Scientist: What surface does the binder cover on this target, a DUF4440 domain-containing protein from Roseivirga?

Colleague: It covers a patch where strands, a helix and loops meet, mixing aromatic side chains with polar and charged ones. Every structure and binding effect we discuss is a computational prediction, not a measurement.

Scientist: The target sequence is MKYTFLFALISIFSACSSPVENIEQETKAILEASKAFSQAYMDKDLEKQMTYYTDDIVNIPGNRPMLIGKEAVANYWRQSGNAKVIAHKSTPSELEIIGNMAKDYGYYEGRSVRDGDTTSFRGHYLITWKKGDDGQWRMSADMWAGLND

The starting 78-residue minibinder is NDQQQIEFLLRRLRKYQGDDFDEDYWREYLEELFSDPEVRGFLPPSFFDQVEEAVEEGDDGDDAEMNRLLDKHLFPPR

Predicted complex (target, then binder):
């Protein structure tokens, strides 16, 4: 009877203040944002895709100069418009949250179609995430490079 | 010469991008790519070899192969 009340009190306090639960929640939120970005990319929904970047985003595509700011990044995605990405995902090798920032690196893979021809692609990435004042995680930097088999 | 390859790539990028094509941006980038050894070194020698071959073939070359070259090296998918 005494131990039953103690378990209830411990459960209440544990549910209210665990730093581990906050990291798990924030990790899930970043993974959901990454998945939603992949979906917008596949849908060719540029407006939606751009909502997953900070205003001061820097994209670093392999073999290209840095793309600084939302206008340059939007122009990059608009210019690649003849190919349609029909499958895409990012798989983190590590995702580390530090306050309102996160480091996320791993591998991406996908398929695209251009003029009826399907091409597979894969590579590795390094992303920094930033949690905005609105609670939304957005990429503040995204560097990627393709991998050859 | 490098100017022939730059003008060829500008024509292909215009075809590739349509109304979104920014000639001033691409000319500046390509001129740096061909003239600065550090920038040139970011692309494999095979890129430049394939562009040179495409210049020799002219506009009658395979659009699908050129588009794949542009996708791979100038518009890498993420």
């Amino acid at each position: 009877m005494k131990y039953t009340f103690l378990f209830a009190l411990i459960s209440i306090f544990s549910a209210c203040s665990s730093p581990v639960e906050n990291i798990e929640q924030e990790t899930k939120a970043i993974l959901e944002a990454s998945k939603a970005f992949s979906q917008a990319y596949m849908d060719k929904d540029l407006e939606k895709q751009m909502t997953y970047y900070t205003d001061d985003i820097v994209n670093i595509p392999g073999n290209r100069p840095m793309l600084i700011g939302k206008e340059a990044v939007a122009n990059y995605w608009r210019q690649s418009g003849n190919a349609k990405v029909i499958a895409h995902k990012s798989t983190p090798s590590e995702l580390e949250i530090i306050g309102n920032m996160a480091k996320d690196y791993g591998y991406y893979e996908g398929r695209s179609v251009r003029d009826g021809d399907t091409t597979s692609f894969r590579g590795h990435y390094l992303i920094t995430w930033k949690k905005g004042d609105d609670g939304q995680w957005r990429m503040s930097a995204d560097m990627w490079a393709g991998l050859n088999d | 010469n490098d100017q022939q390859q730059i003008e060829f790539l500008l024509r292909r990028l215009r075809k590739y991008q349509g109304d979104d094509f920014d000639e001033d941006y691409w000319r500046e980038y390509l001129e740096e790519l061909f003239s600065d050894p550090e920038v040139r070194g970011f692309l494999p020698p095979s890129f430049f070899d394939q562009v040179e071959e495409a210049v020799e073939e002219g506009d009658d070359g395979d659009d699908a192969e050129m588009n794949r070259l542009l996708d791979k090296h100038l518009f890498p998918p993420r």

True or false: L74F, in the binder's fifth helix, is predicted to boost affinity.

Colleague: False; predicted affinity stays about level. Either residue hydrogen-bonds to target R64 through its backbone. Binder Q17 gains a bond to the backbone of target Q79, while binder W26 loses contact with R64. The starting design remains the current lead.

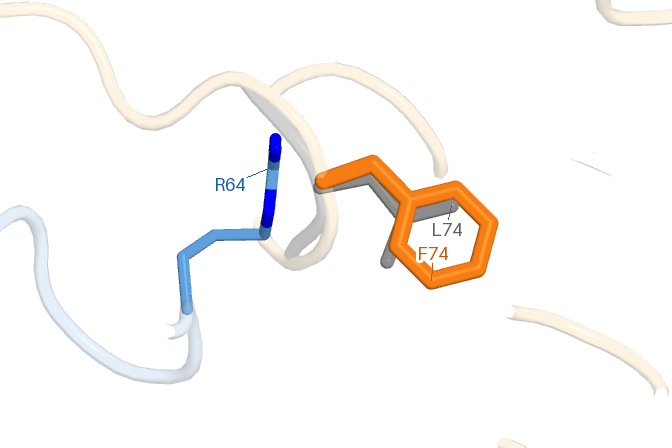
L74F beside target R64, with the old side chain gray, the new one orange and target residues blue. Only one of the repeated predictions is pictured each time, with dashes for its possible hydrogen bonds; a bond that most other predictions lack is treated as absent in the text.

Scientist: Is the predicted effect of R78K, at the binder's C-terminus, positive, negative or null?

Colleague: Roughly null, so it isn't kept. Lysine preserves the salt bridge to target D142, the backbone bonds to Y41 and H88, and the contact with W144. It trades target S90 and W77 for Y108. Either long, positive side chain seems to suit this aromatic, acidic site.

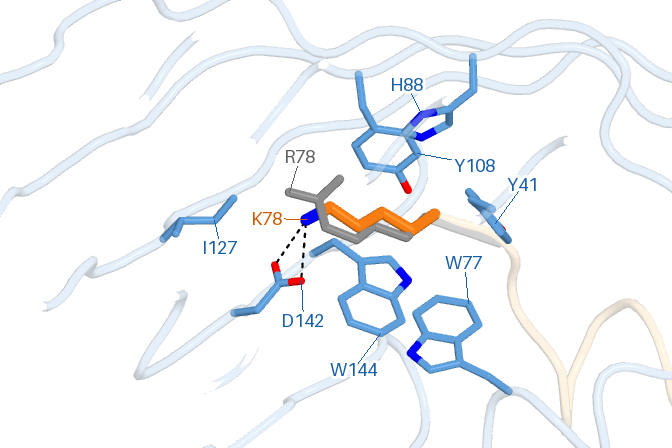
R78K among target Y41, W77, H88, Y108, D142 and W144.

Scientist: How do Y29F, F42Y and L43A together change affinity?

Colleague: They probably leave it unchanged, and the current lead stands. In the binder's third helix, Y42 lies against target N63, R64 and P65, where phenylalanine only grazed N63. But binder F29 lacks the hydroxyl that bonded to N63's backbone, and A43 no longer reaches N63. Gains and losses may cancel.

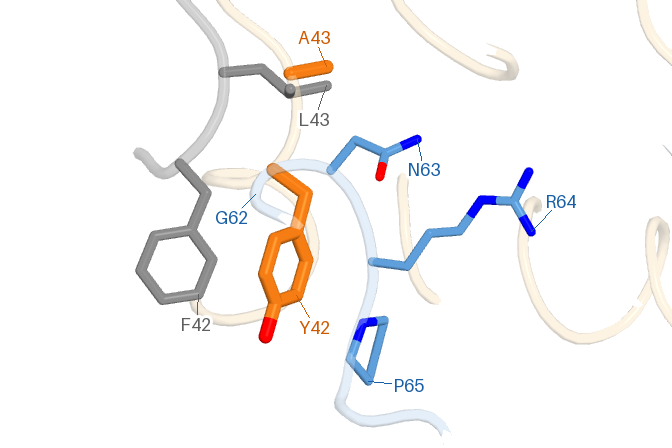
F42Y and L43A beside target G62, N63, R64 and P65.

Scientist: Can you determine whether binding rises after Q17I, W26R and L74V?

Colleague: No, predicted binding falls, and the variant has no reliable placement on the target. Binder W26 rested against target R64, so an arginine there might be repelled, and valine suits helices less well than leucine. Neither explanation is tested separately.

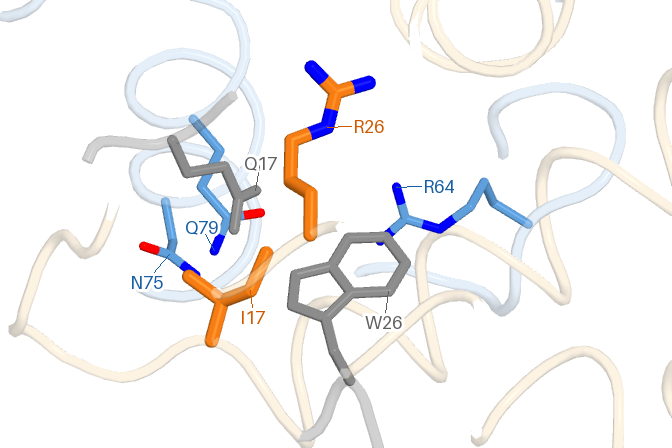
W26R and Q17I near target R64, N75 and Q79, with the variant laid onto the earlier design's pose.

Scientist: Does combining V55L, H73F and L74F improve binding?

Colleague: Yes, in the prediction, and this becomes the current lead. Binder F73 rests on target N63, which histidine only brushed, while F74 keeps the backbone bond to R64 and L55 makes no lasting contact. Binder Y16 and Q17 also gain contacts along target Q79 to G81. L74F alone was neutral, so F73 is a plausible contributor, but the credit belongs to the set.

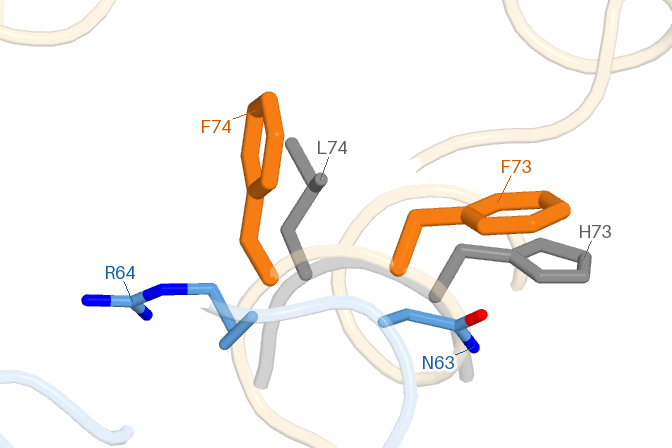
L74F and H73F beside target N63 and R64.

Scientist: True or false: K72I would raise predicted affinity.

Colleague: False; it goes down. Binder K72, in the fifth helix, makes a backbone hydrogen bond to target N63, whereas isoleucine scarcely meets that residue. Binder Y16 also loses its hold on target S80 and G81. The branched side chain may shift the backbone out of position.

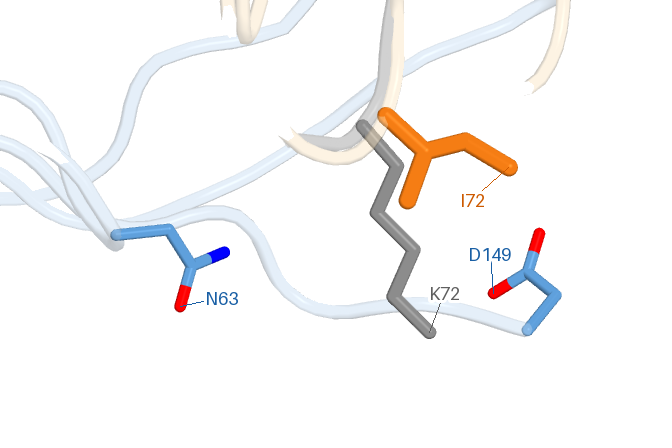
K72I near target N63 and D149.

Scientist: Are F73K, F74E and R78T positive, negative or null for affinity?

Colleague: Strongly negative in the prediction, with no trustworthy bound arrangement. Two binder rings become charged side chains, and threonine cannot replace R78's salt bridge to target D142. Any of these could be responsible.

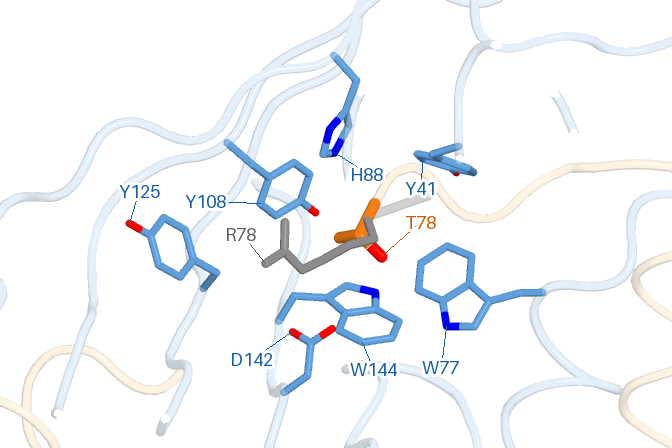
R78T among target Y41, W77, H88, Y108, D142 and W144.

Scientist: How does a variant with Y16F, L43R and F74Y change affinity?

Colleague: It probably lowers it. In the binder's first helix, Y16 hydrogen-bonded to target R114 and the backbone of S80; phenylalanine has no hydroxyl and lies against N82 instead. Binder R43 brings positive charge close to target R64, and Y74 loses the backbone bond to that residue. All three are plausible costs.

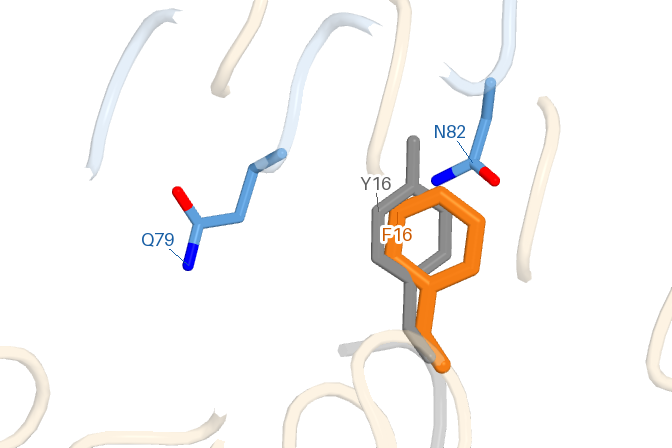
Y16F near target Q79 and N82, with the old binder laid onto the new pose.

Scientist: Does binding rise after K72F, F73Y and P76I?

Colleague: No, predicted binding falls sharply, and no dependable pose emerges. In the current lead, binder K72 and F73 engage target N63, and binder P76 makes backbone bonds to target Y76 and W144. Losing proline may loosen the tail, though the other mutations cloud that reading.

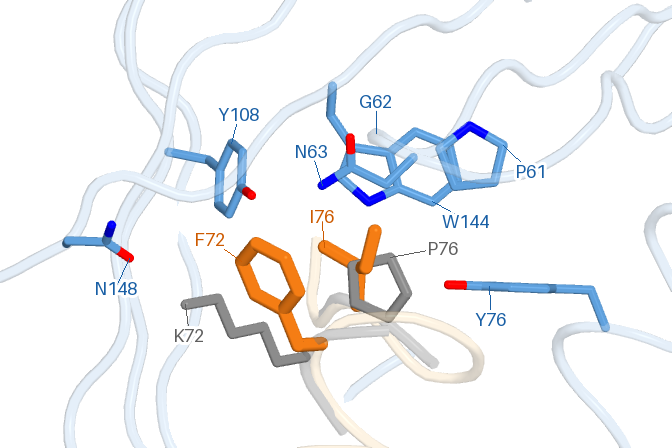
P76I and K72F near target G62, N63, Y76, W144 and N148.

Scientist: Does F74Q alone improve binding?

Colleague: No, it makes predicted binding far worse, leaving the placement uncertain. Binder F74 bonds to target R64 through its backbone, which glutamine could also do, so that contact doesn't explain the loss. Since leucine and phenylalanine both serve, I infer that a sizeable nonpolar side chain holds this helix end in place.

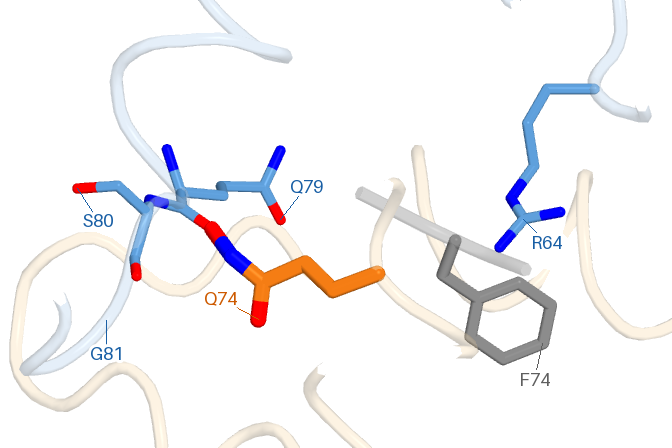
F74Q near target R64, Q79, S80 and G81.

Scientist: True or false: Q17N, in the binder's first helix, is expected to boost affinity.

Colleague: True, predicted affinity goes up, and this is now the current lead. Asparagine still touches and hydrogen-bonds to target Q79, though the bond to its backbone goes. Binder W26 regains target R64, while binder Y16 loses its bond to S80. The shorter amide may fit better, but the contacts give no clear reason.

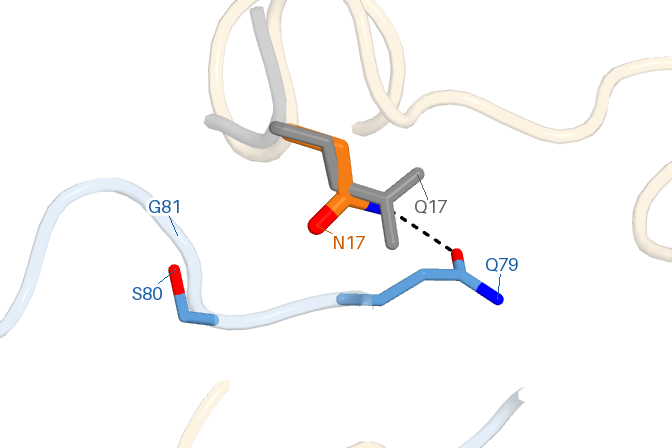
Q17N beside target Q79, S80 and G81.

Scientist: Is the effect of Y29R, K72V and R78A positive, negative or null?

Colleague: The prediction is strongly negative, without a credible pose. The binder gives up Y29's ring against target P65, K72's side chain near target D149, and R78's salt bridge and aromatic contacts. That is consistent with needing a long, positive residue at the terminus, but doesn't isolate it.

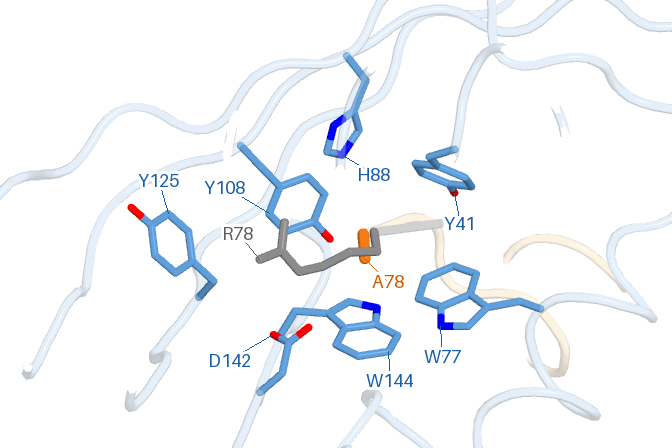
R78A among target Y41, W77, H88, Y108, D142 and W144.

Scientist: How does F73L change affinity?

Colleague: It probably lowers it. Leucine still touches target N63, but neighbouring binder K72 loses contact with target D149. Being nonpolar is apparently not enough here; the flat phenyl ring may sit better against the asparagine and steady its neighbour.

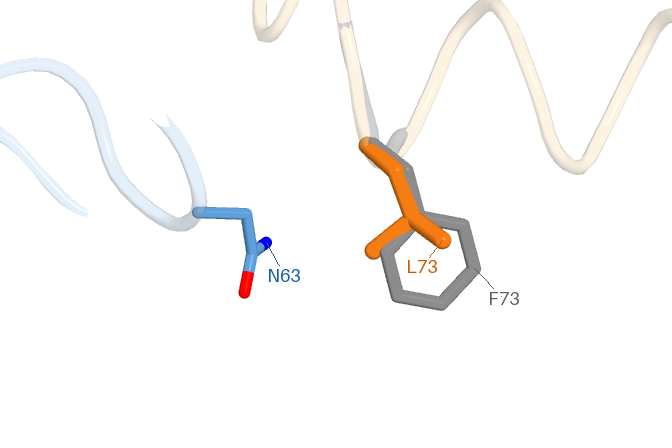
F73L beside target N63.

Scientist: Can you determine whether N17F, G41S and F75A raise binding?

Colleague: They don't; predicted binding falls. Binder F17 spreads over target Q79, S80 and G81 but loses the hydrogen bond to Q79. In the binder's tail, A75 gives up phenylalanine's contact with Q79 and only skims target Y76. Binder S41, like the glycine, has no persistent contact. Either lost interaction could outweigh the broader coverage.

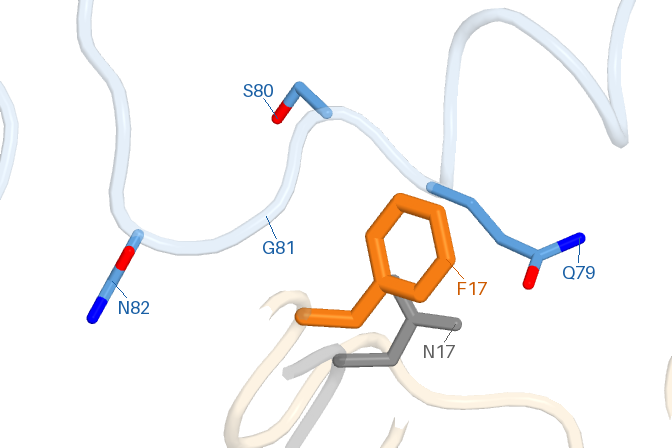
N17F beside target Q79, S80, G81 and N82.

Scientist: Do F42Y, Q50R and F75M improve binding?

Colleague: Yes, they are predicted to, and the variant becomes the current lead. Binder Y42 again covers target N63, R64 and P65, and binder M75 touches target Y76 as well as Q79. Binder R50 makes no stable contact. Binder Y25 also settles against target N75 and Q79. These results alone can't divide the credit.

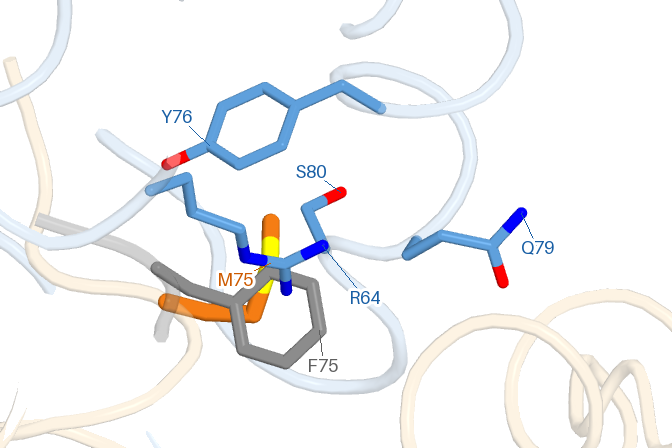
F75M among target R64, Y76, Q79 and S80.

Scientist: True or false: M75F, restoring that phenylalanine, would boost predicted affinity.

Colleague: False; it goes down. The ring touches target Y76 and Q79, and even adds S80, but binder Y25 loses target N75 and Q79. This isolates methionine's advantage in this background. Its flexible chain may leave room for Y25 to settle.

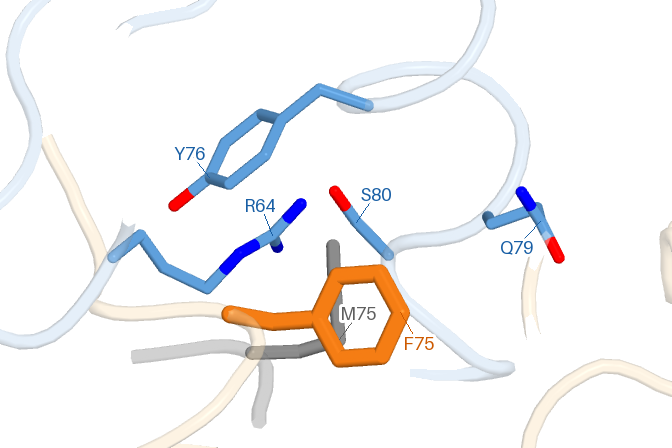
M75F among target R64, Y76, Q79 and S80.

Scientist: Which design comes out best overall?

Colleague: The one carrying Q17N, F42Y, Q50R, V55L, H73F, L74F and F75M. Its predicted binding is far better than the starting design's, and its interface is modelled with confidence.

Its sequence is NDQQQIEFLLRRLRKYNGDDFDEDYWREYLEELFSDPEVRGYLPPSFFDRVEEALEEGDDGDDAEMNRLLDKFFMPPR

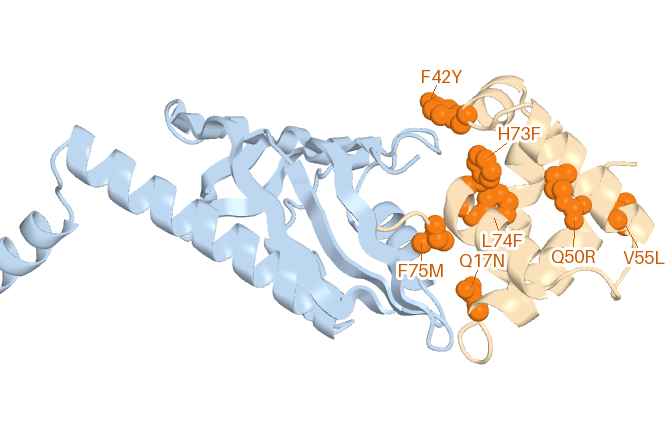
The final complex, with the target pale blue, the binder pale orange and side chains that differ from the start as orange spheres.

Scientist: So what does this target want from a binder?

Colleague: The predictions favor a long, positive side chain at binder position 78, arginine or lysine, pairing with target D142 beside W144 while its backbone bonds to Y41 and H88. Binder P76 and P77 lead into that site, touching target N63 and F121.

Along target N63 to P65, they favor phenylalanine at binder 73 and phenylalanine or leucine at 74, with the backbone supplying hydrogen bonds. Binder Y42 covers the same loop, though its own benefit is unproven, and K72 fares better than isoleucine.

Around target Q79, they favor a short amide at binder 17 and methionine at 75, alongside binder Y25 and W26. Binder Y16 and D71 hold target R114 through hydrogen bonds and a salt bridge.

The clearest things to avoid are glutamine at 74, leucine at 73 and isoleucine at 72. Shortening residue 78, replacing P76 and placing positive charge near target R64 also look unfavorable, but that evidence comes only from combined mutations.